# Minibinder design review: thiamine-phosphate synthase

The target is thiamine-phosphate synthase from unclassified Gammaproteobacteria.

Target sequence: MPQCNYALHLITDNRIDGLLELIAAAVDGGVTCVQLRNKFADKLPLYEVGKKIQTLLKPKKIPLIINDHVDLAIALDADGVHIGQTDLPYEKVRHMLGKHKIIGLSLQTIEQAIQAQKYDVDYFGVGPIFYTETKTDAVVSGLTVLKAIAGMMQKPCIAIGGIQISNVKPVIAQGAQGIAVVSGICAAENPKLATIHYVEELKNA

Starting binder sequence: SVKAENRRYRAEIAELTAQVDVLLAKGKANGGKMTEPDEREVHRLQGLISIYREALVVNKRRLAALAASGIPDN

All structures and binding outcomes here are computed from models of the binder on its target, not measured.

## 1. L48R and I51W

With L48R and I51W in the binder's second helix, predicted binding is much weaker than for the starting design. Binder Leu48 originally rests against target Tyr47, and Ile51 fits among target Lys43, Leu44 and Leu72. The variant cannot be placed reliably, so its contacts are unknown. A bulky indole may crowd the site, or arginine may suit the nonpolar contact poorly. The starting design remains the running best.

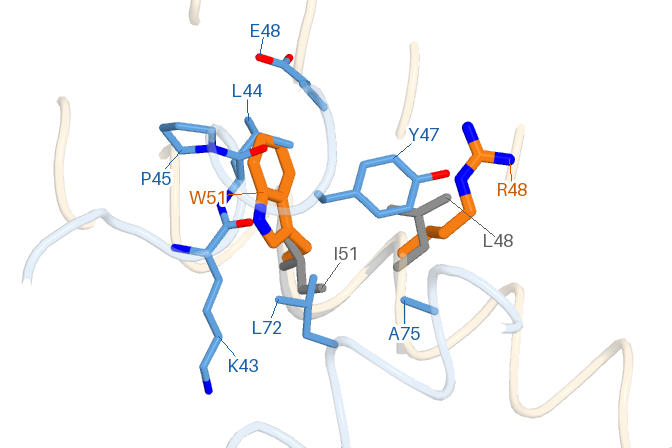
I51W and L48R, overlaid on the earlier pose near target Lys43, Leu44, Tyr47 and Leu72, with old side chains gray, new ones orange and target residues blue. In every panel, a dashed line is a polar contact in that particular model; the text follows the consensus of the predictions, so the two can differ.

## 2. H43F and L48N

The variant pairing H43F with L48N is predicted to bind far more weakly. In the running best, binder His43 lies against target Ile74, and Leu48 against target Tyr47. Phenylalanine removes the histidine's polarity, while asparagine puts a short amide where a hydrocarbon meets an aromatic ring. No dependable pose emerges to separate these effects, and the pair is dropped.

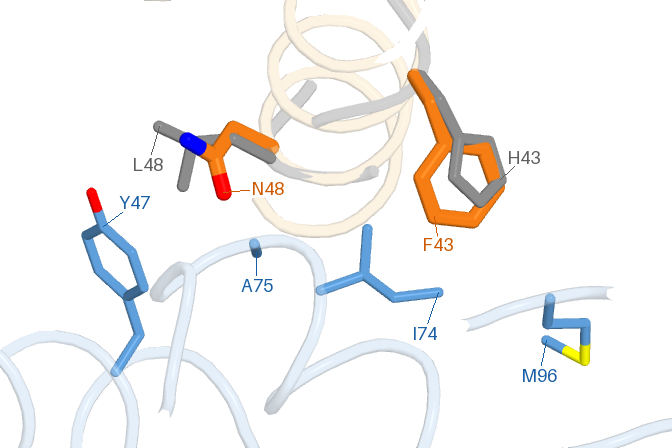
L48N and H43F, overlaid on the earlier pose beside target Tyr47, Ile74, Ala75 and Met96.

## 3. Y9F

Y9F, in the binder's first helix, leaves predicted binding essentially unchanged. Phenylalanine contacts target Leu44 just as tyrosine does, suggesting that the hydroxyl contributes little. Elsewhere, binder Glu54 comes close to the similarly charged target Asp71. The running best keeps Tyr9.

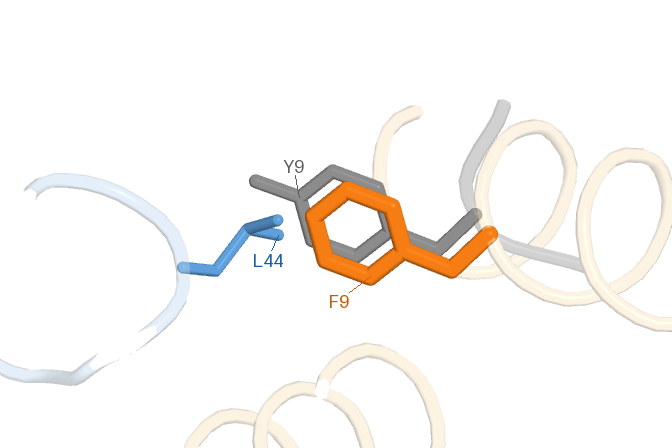
Y9F beside target Leu44.

## 4. Y9E and L48G

Together, Y9E and L48G are expected to reduce affinity sharply. Glutamate replaces the binder ring that touches target Leu44 with a charged group. Glycine removes the side chain that meets target Tyr47 and also tends to destabilize helices. Either could explain why the modeled binder has no reliable position, and neither is kept.

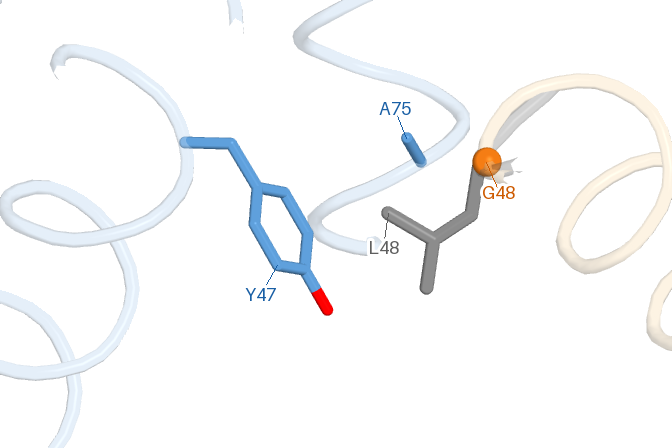
L48G, overlaid on the earlier pose near target Tyr47 and Ala75.

## 5. R44F and A55L

Predicted binding is far weaker with R44F and A55L. Both sit in the binder's second helix, where Arg44 leans on target Ala75 and Ala55 meets target Leu44. A rigid ring may fit less well than the flexible arginine, and leucine may be too large for the alanine's space. With the pose uncertain, these remain guesses, and the running best stands.

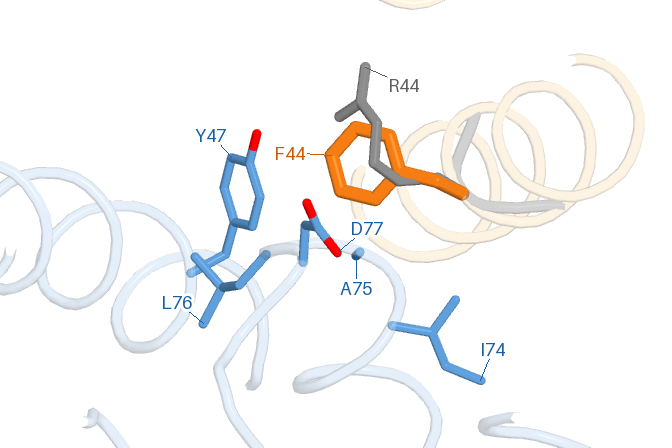
R44F, overlaid on the earlier pose near target Tyr47, Ile74, Ala75 and Asp77.

## 6. L48A and Y52N

Combining L48A and Y52N gives a variant predicted to bind much more weakly. Binder Leu48 and Tyr52, a helical turn apart, cover target Tyr47 and Leu44 respectively. Both replacements are smaller, and asparagine is strongly polar, so lost hydrophobic packing is a plausible cause. The model yields no trustworthy arrangement, and both mutations are discarded.

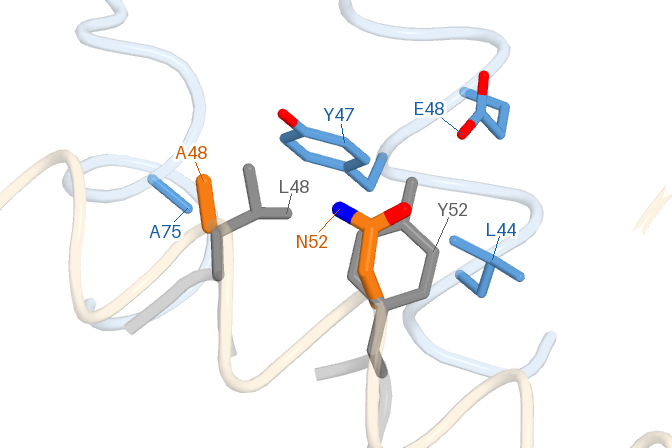
L48A and Y52N with target Leu44, Tyr47, Glu48 and Ala75.

## 7. R44D and I51V

R44D with I51V is expected to reduce affinity greatly. Aspartate shortens the binder side chain beside target Ala75 and reverses its charge. Valine trims a carbon from the one nestled among target Lys43, Leu44 and Leu72. The charge reversal is chemically more drastic, but the unreliable pose cannot show which matters. The starting design is still the running best.

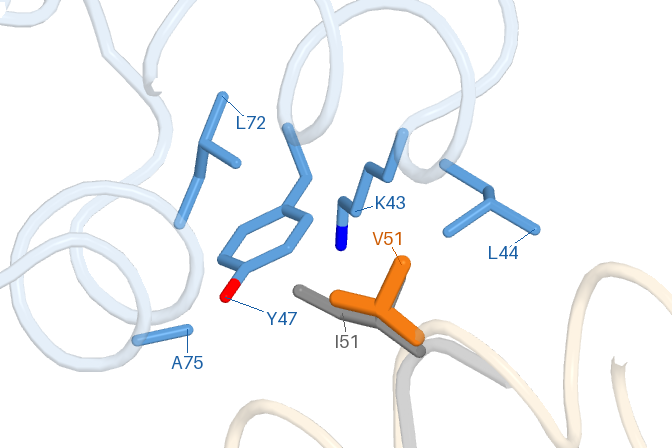
I51V, overlaid on the earlier pose among target Lys43, Leu44, Tyr47 and Leu72.

## 8. H43F

With H43F alone, predicted binding is stronger. Where binder His43 touches target Ile74, the phenyl ring instead settles against target His95 and Met96. Methionine's nonpolar side chain is a good partner for an aromatic ring, which may explain the gain. Binder Ile51 also reaches target Tyr47, and binder Glu54 forms a hydrogen bond to the backbone of target Lys43, although it lies close to negatively charged target Asp42.

This variant becomes the running best. It also points to L48N as the likely problem in variant 2, which shares H43F.

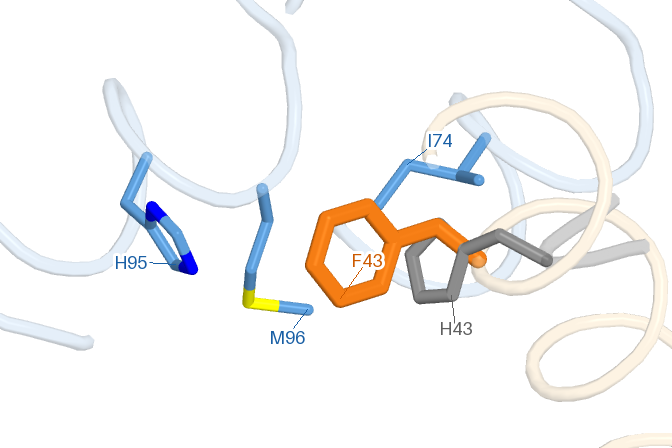
H43F with target Ile74, His95 and Met96.

## 9. R40Q and F43Q

The variant with R40Q and F43Q is predicted to bind more weakly than the running best. Binder Arg40, in the second helix, forms a hydrogen bond to the backbone of target His95, whereas Gln40 makes no lasting contact. Binder Gln43 touches target Ile74 in place of His95 and Met96. Binder Leu48 also loses target Ala75, and Ile51 loses target Tyr47. Either the missing hydrogen bond or the missing ring could be responsible, and Arg40 and Phe43 both stay.

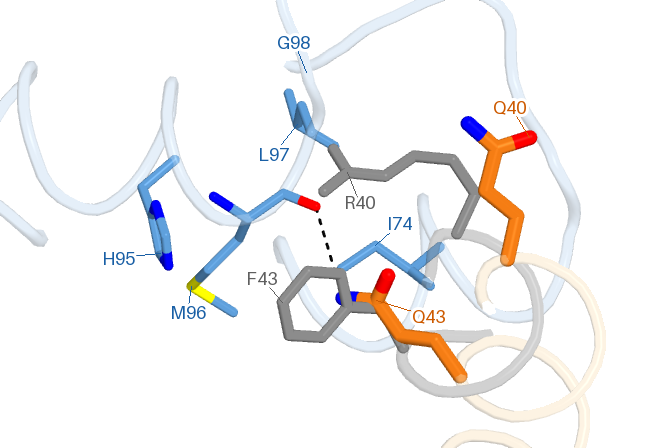
F43Q and R40Q near target Ile74, His95, Met96, Leu97 and Gly98.

## 10. R44D

R44D by itself makes predicted binding much weaker. In the running best, binder Arg44 lies across target Ile74 and Ala75, and with aspartate the model finds no convincing placement. Arginine's long aliphatic stem can cover nonpolar surface while its charge stays exposed. Aspartate lacks that reach and may bring a negative charge near target Asp77. The mutation is not kept, and it could alone account for variant 7, leaving the effect of I51V unknown.

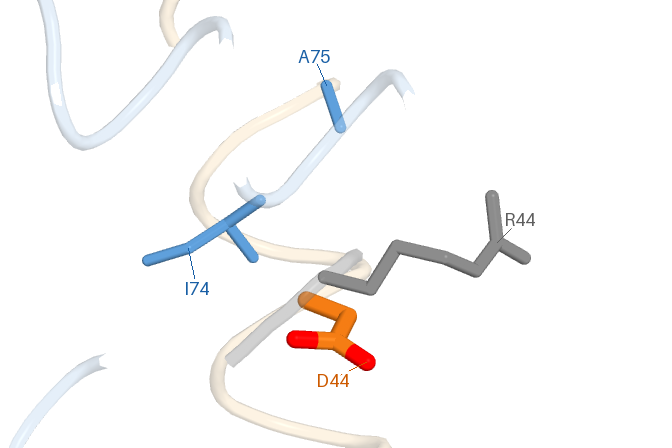
R44D beside target Ile74 and Ala75.

## 11. R40G and L48R

R40G combined with L48R is expected to reduce affinity. Binder Gly40 loses the hydrogen bond to the backbone of target His95. Binder Arg48 retains leucine's contacts with target Tyr47 and Ala75 and adds a hydrogen bond to Tyr47, while binder Glu54 gains a salt bridge to target Lys43. However, binder Arg44 moves off target Ile74 and Ala75 toward Asp77, and Phe43 trades target His95 for Ile74.

The new polar contacts apparently do not offset the losses, and the running best holds. Since Arg48 can be accommodated here, I51W looks the likelier problem in variant 1, though the backgrounds differ.

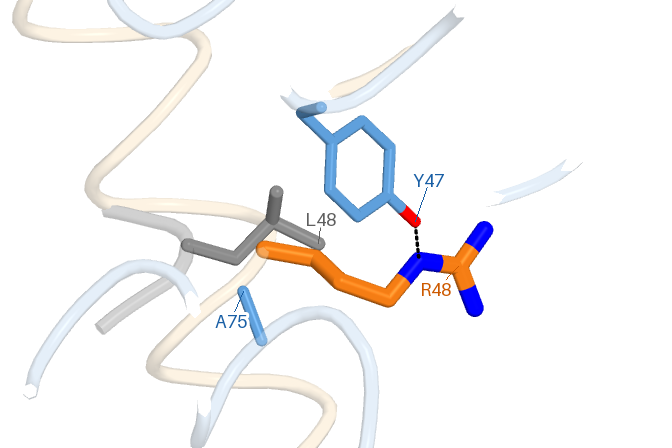
L48R beside target Tyr47 and Ala75.

## 12. R44Y and S50K

With R44Y and S50K, the binder is predicted to bind far more weakly. Tyrosine replaces the arginine covering target Ile74 and Ala75, and lysine replaces a serine that only grazes target Asp71. Lysine could in principle pair with that aspartate, but there is no reliable pose to show it. The result fits a preference for arginine at binder position 44, although S50K may contribute. Both mutations are dropped.

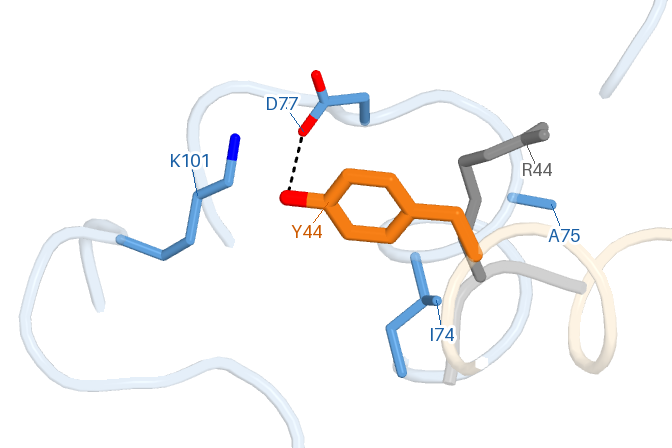
R44Y near target Ile74, Ala75, Asp77 and Lys101.

## 13. R40L and L48Y

Predicted binding is weaker for R40L plus L48Y. Binder Leu40 touches target Gly98 but cannot make arginine's hydrogen bond to the backbone of target His95. Binder Tyr48 keeps the packing against target Tyr47 and Ala75, adding hydrogen bonds to Tyr47 and the Ala75 backbone. Binder Glu39 gains a hydrogen bond to target His95, while Arg44 loses target Ala75.

As in variant 11, extra hydrogen bonds coincide with losing Arg40 and disturbing Arg44, which may matter more. The running best is unchanged.

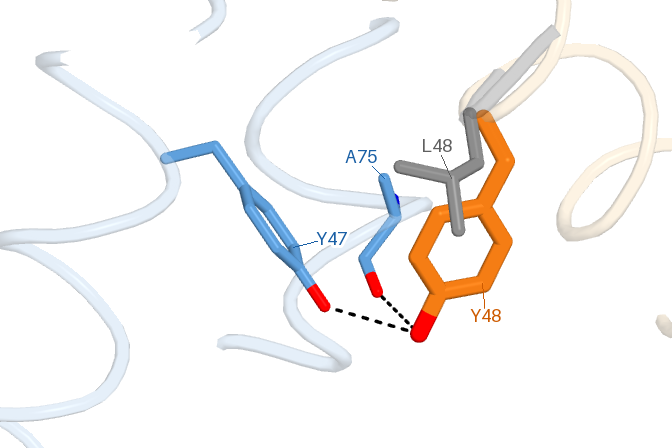
L48Y beside target Tyr47 and Ala75.

## 14. R44L and V58F

R44L and V58F together are expected to reduce affinity steeply. Leucine keeps a nonpolar surface for target Ile74 and Ala75, but lacks arginine's length and hydrogen-bonding tip. Farther along the binder's second helix, phenylalanine adds considerable bulk where Val58 meets target Asp42, a loop residue. The complex is too uncertain to distinguish these explanations, and neither mutation carries forward.

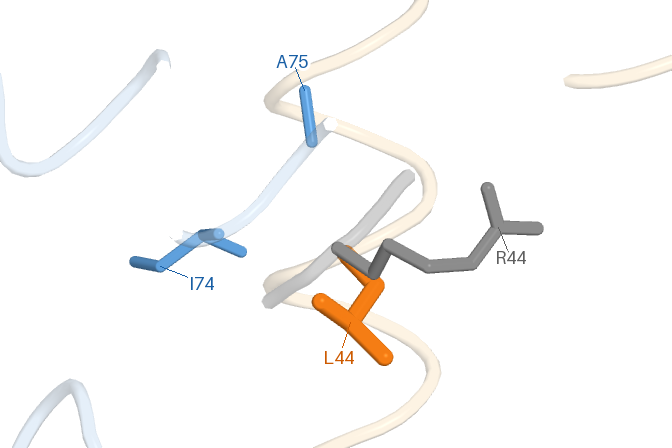
R44L beside target Ile74 and Ala75.

## 15. G47A and E54N

With G47A and E54N, both in the binder's second helix, predicted binding is much stronger. Binder Gly47 only brushes target Asp71 and Ala75, whereas alanine sits against target Ile74 and Ala75. Its methyl group probably fills a small gap, and alanine also favors helix formation.

Binder Asn54 has no persistent target contact. It gives up glutamate's packing and backbone hydrogen bond with target Lys43, but removes a negative charge near target Asp42. Binder Phe43 also loses target His95, and Ile51 loses target Tyr47. Closer packing, relieved repulsion or both may outweigh these losses. The pair joins H43F in the running best.

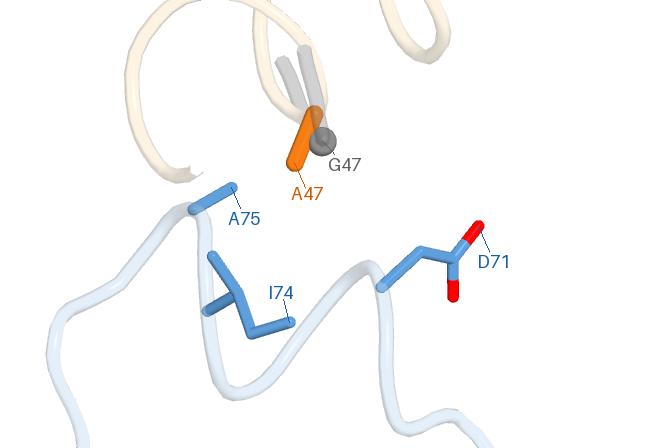
G47A with target Asp71, Ile74 and Ala75.

## 16. Y9V and V58I

The variant adding Y9V and V58I is predicted to bind more tightly. Binder Val9 has only marginal contact with target Leu44, which tyrosine touches more fully. Binder Ile58 meets target Asp42 just as valine does. Its extra carbon may improve the fit, but the contacts do not clearly explain the gain or assign it to either mutation. Both are kept.

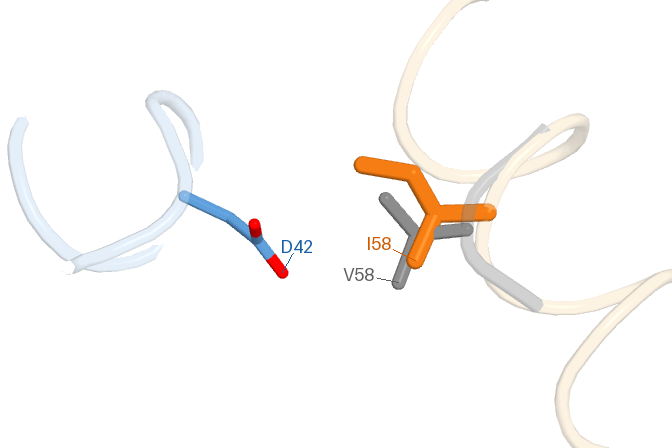
V58I beside target Asp42.

## The resulting design

Variant 16 is the best overall, carrying Y9V, H43F, G47A, E54N and V58I. Its interface is modeled with confidence, and its predicted binding is far stronger than the starting design's.

Final binder sequence: SVKAENRRVRAEIAELTAQVDVLLAKGKANGGKMTEPDEREVFRLQALISIYRNALVINKRRLAALAASGIPDN

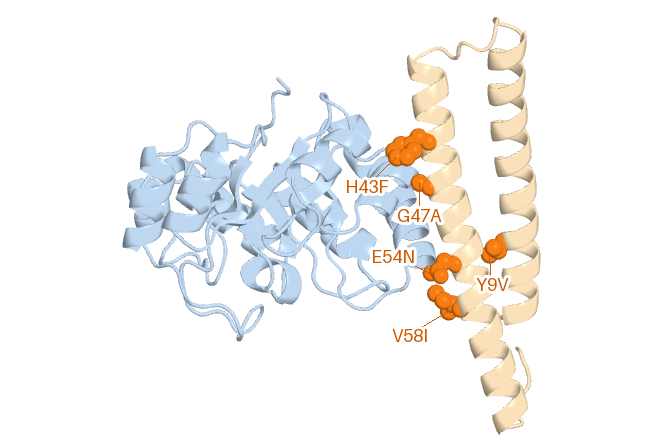
The final complex, with the target pale blue, the binder pale orange and side chains that differ from the start shown as orange spheres.

## What this target wants from a binder

The predictions favor a helix with closely fitted, largely nonpolar packing. Binder Phe43 covers target Ile74 and Met96, Ala47 meets Ile74 and Ala75, and Leu48 meets Tyr47 and Ala75. Binder Ile51 sits among target Lys43, Leu44 and Leu72, with Tyr52 and Ala55 also against Leu44 and Ile58 against Asp42. The aromatic ring at 43 is the only gain shown by a single mutation. Position 9 appears not to need a ring.

The predictions also favor keeping binder Arg40 and Arg44. In the final model, Arg40 forms a hydrogen bond to the backbone of target Leu97. Arg44 covers target Ile74 and Ala75 and forms a hydrogen bond to the Ala75 backbone. Every variant replacing Arg40 is predicted to bind more weakly, and every one replacing Arg44 far more weakly, though only R44D is tested alone.

On evidence from paired mutations, the models favor a small side chain at binder position 47 and a neutral one at 54, near target Asp42. They argue against shrinking Leu48 or Tyr52, enlarging Ala55, placing bulky rings at 51 or 58, and gaining hydrogen bonds at the expense of existing packing.